Student: The target is a phosphoesterase from Thermoanaerobacterales, possibly just one domain of it.

Target sequence: MKIGVLSDTHGIKYTAEKAVENMKDVNMVLHAGDLVSDARHLEVLKYKVHYVAGNCDFYSLESTEKILEIHDKRIFLTHGHIYKVKFGYKKLLARAKQLFADVVVFGHTHLPKNIYIDNILLFNPGSTALPKNGGPGTFGILEITKENINSYIDTVKI

Starting minibinder: QLPRYERMMELMQAHDEAIQAFIEENGENMSEEEKDLVDRYDELFRAFLRLLYIEYLRERRRRQQQ

Tutor: All structures and effects here are computed, and none is measured in an experiment.

Student: What happens if the binder changes E to D at position 32 and D to N at position 42?

Tutor: The modelled interface deteriorates, and the mutant has no reliable placement. Both positions lie in helix 2, where E32 forms salt bridges with target K84 and K91, and D42 with target K86 and K132. Shortening one acid and neutralizing the other may weaken those pairings.

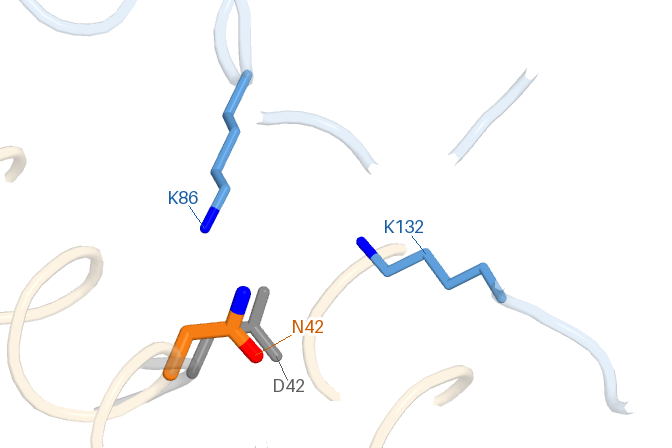
D to N at binder position 42 near target K86 and K132, with the old side chain gray, the new one orange and target residues blue. Throughout, dashed lines are the polar contacts of just the one model drawn; the text follows the consensus of the predictions, so the two can differ.

Student: How about I to F at position 19, D to M at 39 and D to Y at 42?

Tutor: Again the modelled interface deteriorates, leaving the binding mode uncertain. I19, in helix 1, only grazes target K132, but D39 pairs with target K86 and hydrogen bonds to H108. Losing both acids beside K86 is a plausible cause.

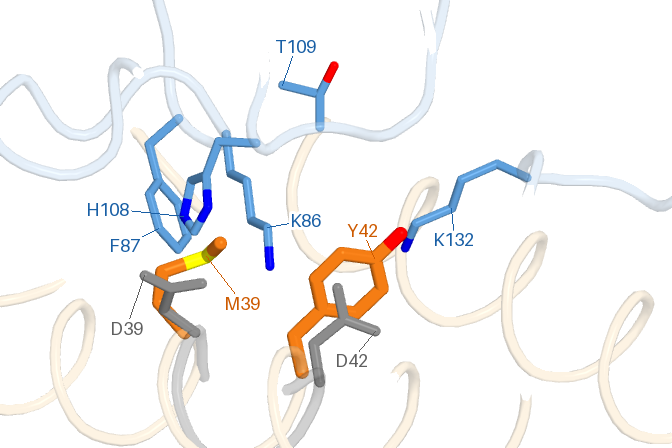
D to M at 39 and D to Y at 42, overlaid on the baseline pose near target K86, H108 and K132.

Student: And E to R at position 43 alone?

Tutor: That is enough for the modelled interface to deteriorate, with no dependable pose. E43 only brushes target N55, K86 and H108, but a long, positive arginine there may crowd the site or repel K86.

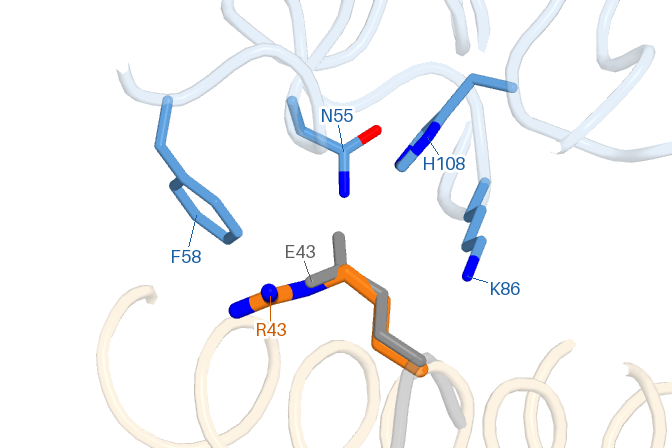
E to R at 43 beside target N55, K86 and H108.

Student: What does L to M at position 49 do?

Tutor: The modelled interface improves, so this mutant becomes the baseline. The contacts don't explain why. Neither side chain at this helix 2 position touches the target consistently, while binder D16 loses its salt bridge to target K132 and binder R46 its hydrogen bond to the target's L130 backbone.

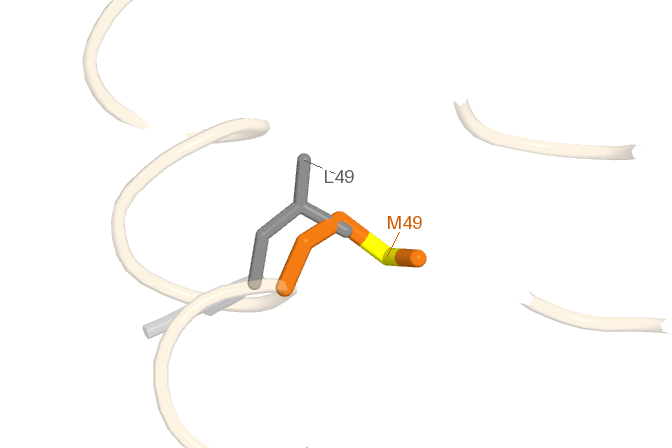
L to M at 49, with no target residue close enough to show.

Student: Suppose we change K to E at position 35, E to D at 43 and R to A at 61.

Tutor: The modelled interface holds steady, and the baseline stays. Position 35 still rests against target F87. In the baseline, E43 pairs with target K86 and touches H108, near the like-charged target D34; aspartate keeps the K86 bridge and hydrogen bonds to target N55. Alanine gives up R61's contact with target Y14. Gains and losses may cancel.

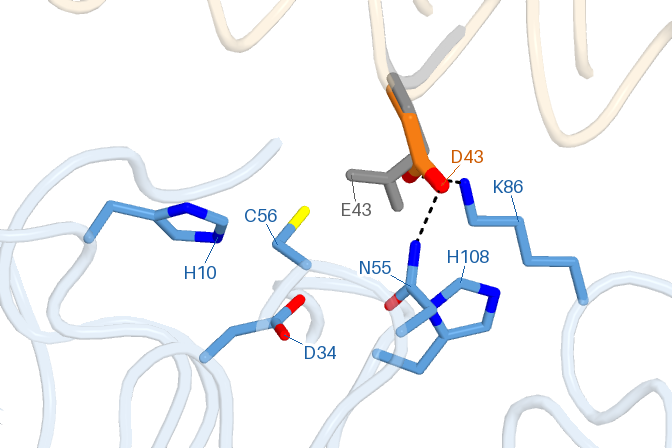
E to D at 43 among target D34, N55, K86 and H108.

Student: What about D to E at position 39 with E to D at 43?

Tutor: With this pair, the modelled interface deteriorates. D43 again reaches target N55 and K86. The longer E39 keeps the hydrogen bond to target H108, but its salt bridge moves from K86 to K84, and binder R46 stops packing against target K132. That rearrangement may be the cost.

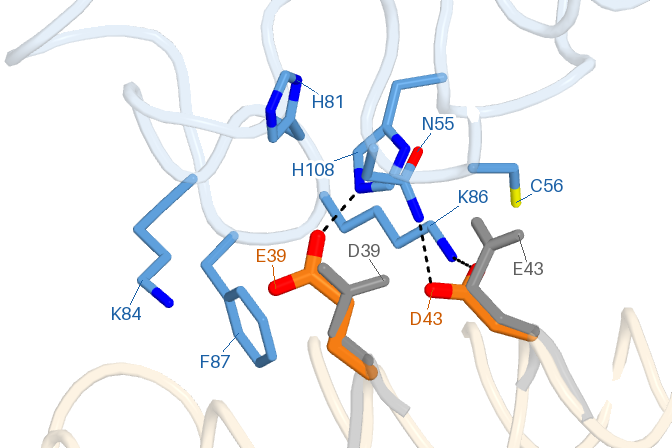
D to E at 39 and E to D at 43 near target N55, K84, K86 and H108.

Student: Take D to Y at position 16, I to W at 19 and D to Y at 39.

Tutor: The modelled interface deteriorates sharply, and no trustworthy pose emerges. Binder D16 lies against target K132 and hydrogen bonds to the N133 backbone, with I19 nearby. Large rings may fit poorly along this loop, and tyrosine at 39 cannot form a salt bridge with target K86.

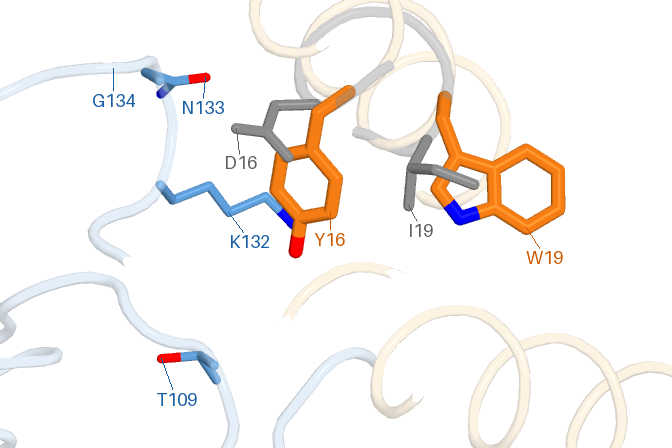
D to Y at 16 and I to W at 19, overlaid on the baseline pose beside target K132, N133 and G134.

Student: And R to A at both positions 50 and 61?

Tutor: The modelled interface is essentially unchanged. R50 packs against target H10 and hydrogen bonds to its backbone, whereas alanine only skims H10 and L130. The contact from 61 to target Y14 also disappears. Both arginines seem dispensable, though the baseline retains them.

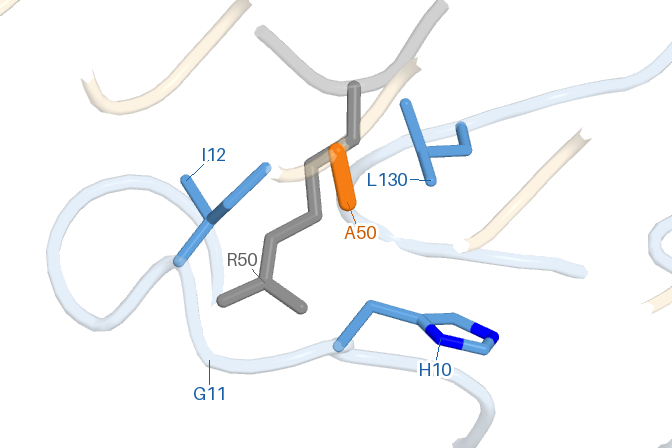
R to A at 50 near target H10 and L130.

Student: What comes of D to E at position 39 plus R to Y at 46?

Tutor: The modelled interface deteriorates, and the placement becomes doubtful. R46, in helix 2, lies against target H110 and K132, despite sharing the lysine's charge. Tyrosine removes that repulsion but is more rigid, and E39 may shift the pairing with target K86. Either could be responsible.

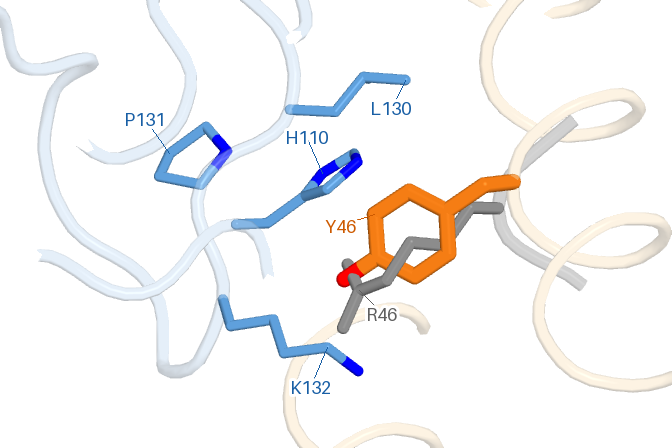
R to Y at 46 near target H110, L130 and K132.

Student: What if R to Y at position 46 comes with M to N at 9?

Tutor: Then the modelled interface stays about level, so the baseline stands. Y46 packs against target L130 and K132, so a ring can fit here. In helix 1, M9 has no lasting contact, but N9 touches target G134, as binder M12 now does. Binder D16 regains its bridge to K132, while E43 loses touch with target H108.

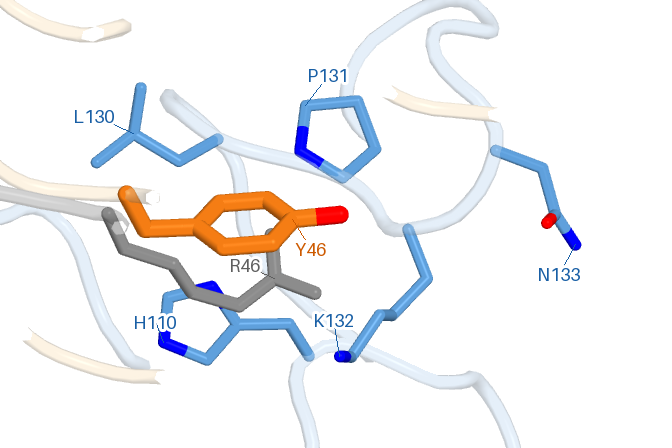
R to Y at 46 beside target H110, L130, P131 and K132.

Student: How do E to R at position 17, E to L at 43 and R to S at 60 fare?

Tutor: The modelled interface deteriorates greatly, without a credible pose. E17 makes no regular target contact, and R60 only grazes target I158. That makes L43 the main suspect, since it puts a hydrocarbon in a polar site and cannot pair with target K86.

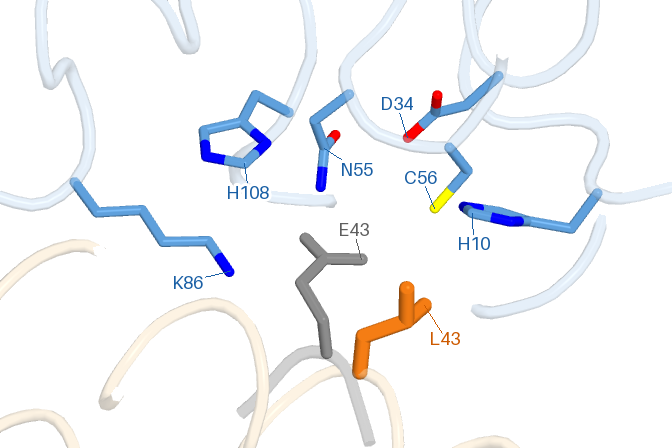
E to L at 43 among target D34, N55, K86 and H108.

Student: Consider I to K at position 23, K to N at 35 and R to S at 50.

Tutor: Here the modelled interface deteriorates badly, and the binder's position is unresolved. I23 and K35 pack against target F87 from different helices, and these polar replacements probably cover its ring less well. Serine may forfeit R50's hold on target H10, but the earlier tolerance of alanine there points toward the F87 patch.

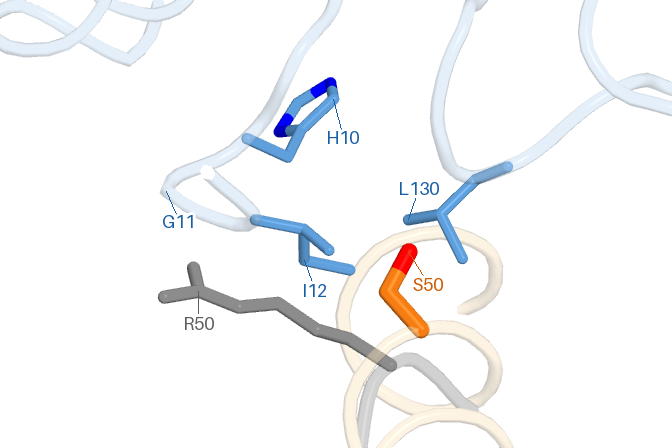
R to S at 50, overlaid on the baseline pose near target H10 and L130.

Student: What about D to I at position 42 and R to M at 46?

Tutor: There is a large deterioration in the modelled interface, and no pose can be trusted. Isoleucine cannot replace D42's salt bridge to target K86, and methionine alters the side chain lying against target H110 and K132. Since 46 can accept an uncharged residue, the lost acid seems the likelier problem.

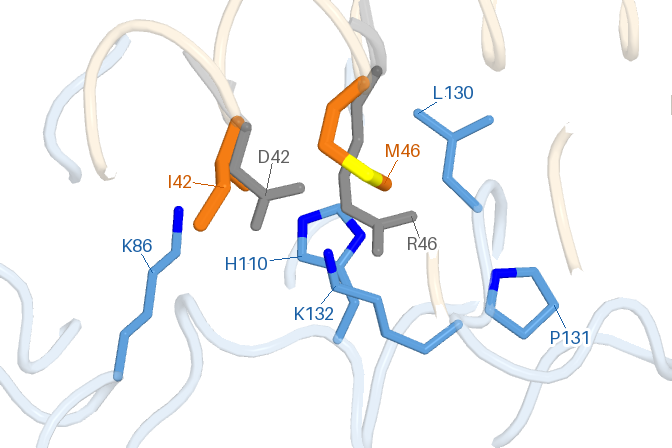
D to I at 42 and R to M at 46 near target K86, H110 and K132.

Student: And D to I at position 42 with E to D at 43?

Tutor: The modelled interface deteriorates steeply here too, with an uncertain pose. Both original acids pair with target K86. D43 keeps that pairing in other mutants, so the shared I42 again looks responsible, though it is not isolated.

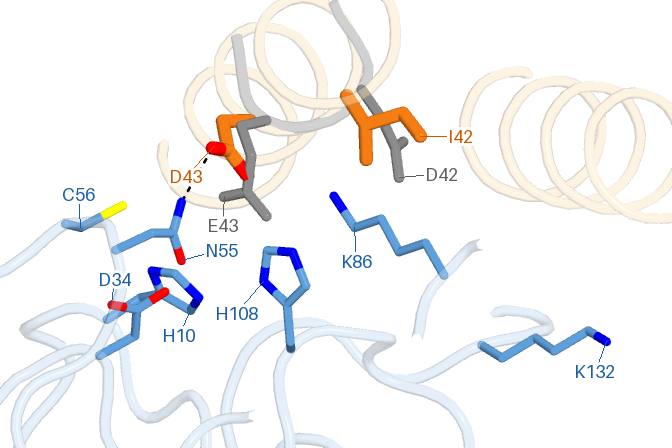
D to I at 42 and E to D at 43 near target N55, K86 and H108.

Student: What happens with M to N at position 9 and K to E at 35?

Tutor: The modelled interface improves greatly, and this is the new baseline. Unlike methionine, N9 touches target G134 and hydrogen bonds to the G135 backbone. Binder Y5 also bonds to that backbone, and M12 packs against G134. E35 still lies on target F87, now joined by binder D39, and its charge should suit nearby target K84. These gains seem to outweigh lost packing by binder E43 and R46. Each change appears earlier in a neutral mutant, so neither earns the credit alone.

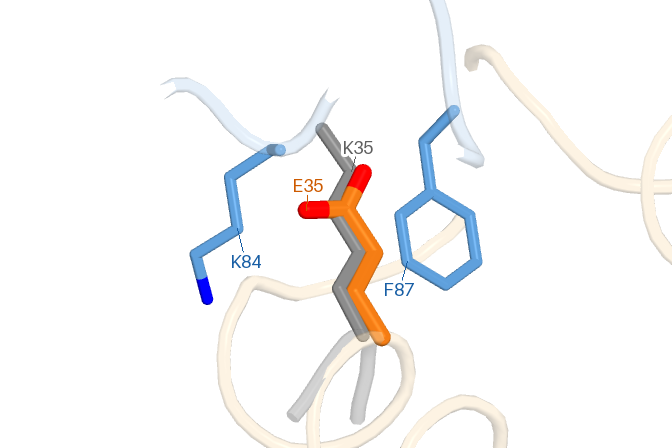
K to E at 35 beside target K84 and F87.

Student: What about E to R at position 35, E to D at 43 and Y to L at 53?

Tutor: The modelled interface deteriorates markedly. R35 still touches target F87 but returns positive charge to a lysine-rich region. L53 keeps tyrosine's contacts with target I12, A129 and L130 but misses T15. Those costs may outweigh new bonds from binder D43, Q13 and D16 to target N55, N133 and K132, respectively.

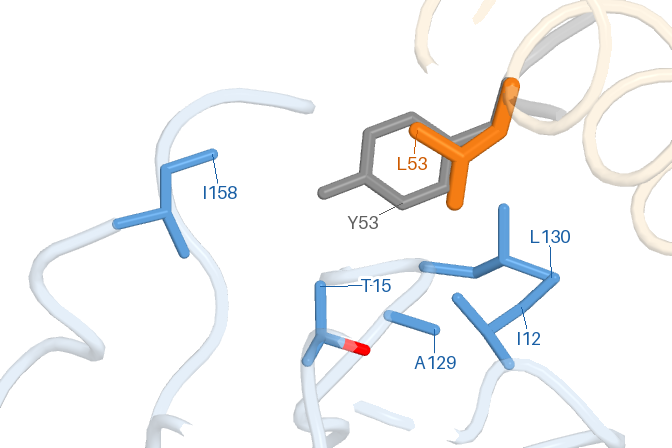
Y to L at 53 among target I12, T15, A129 and L130.

Student: And Q to R at position 13, Q to D at 20 and D to E at 39?

Tutor: The modelled interface improves, and all three changes are kept. Q20 only brushes target K132, whereas D20 forms a salt bridge with it, a plausible source of the gain. R13 still packs against target N133, and E39 preserves aspartate's contacts with target K86, F87 and H108. Binder E43 trades its K86 bridge for a hydrogen bond to target N55, and E32 loses its bridge to target K91. E39 also appears in two poorer mutants, so its effect may depend on context.

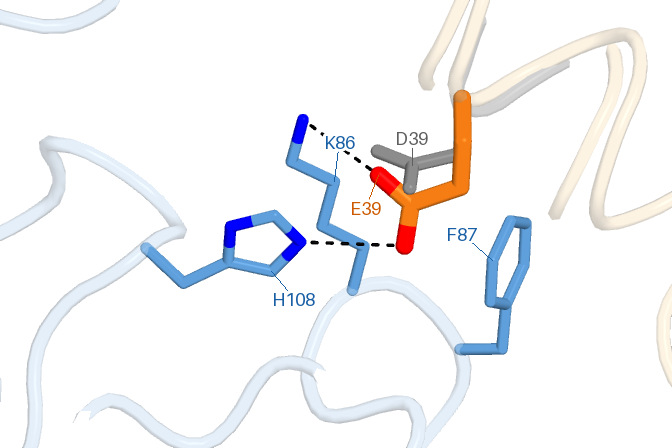
D to E at 39 beside target K86, F87 and H108.

Student: Which design is best overall?

Tutor: That last mutant, whose modelled interface is confidently predicted and greatly improved over the start. It carries N9, R13, D20, E35, E39 and M49.

Final sequence: QLPRYERMNELMRAHDEAIDAFIEENGENMSEEEEDLVERYDELFRAFMRLLYIEYLRERRRRQQQ

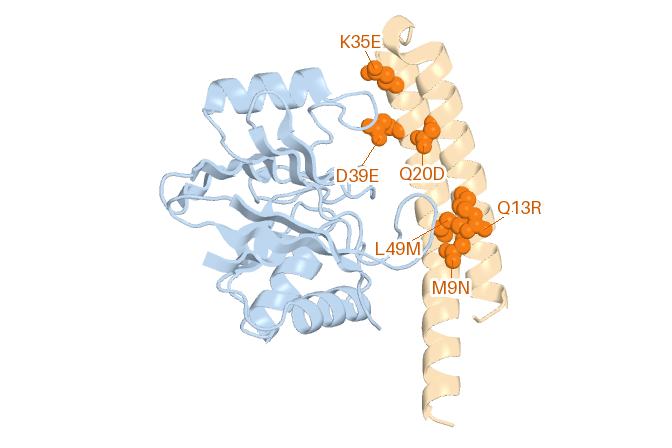
The final complex, with the target pale blue, the binder pale orange and side chains that differ from the start as orange spheres.

Student: So what does this target want from a binder?

Tutor: The predictions favor acids facing its lysines: binder positions 35 and 36 toward K84, 39 and 42 toward K86, and 20 toward K132. An acid also suits 43, near target N55.

They favor nonpolar packing as well, with binder I23, M30 and V38 around target F87, and Y53 across target I12, T15, A129 and L130. Along the target's loop from N133 to G135, binder Y5, N9 and D16 supply hydrogen bonds to the backbone. M49 helps for reasons the contacts leave unclear, while 46, 50 and 61 allow some variation.

The predictions argue against arginine at 43, and more tentatively against removing the acids at 39, 42 or 43, putting bulky rings at 16 and 19, or placing positive charge at 23 or 35. Most of that evidence comes from combined changes, and whether any of these designs really binds is unknown.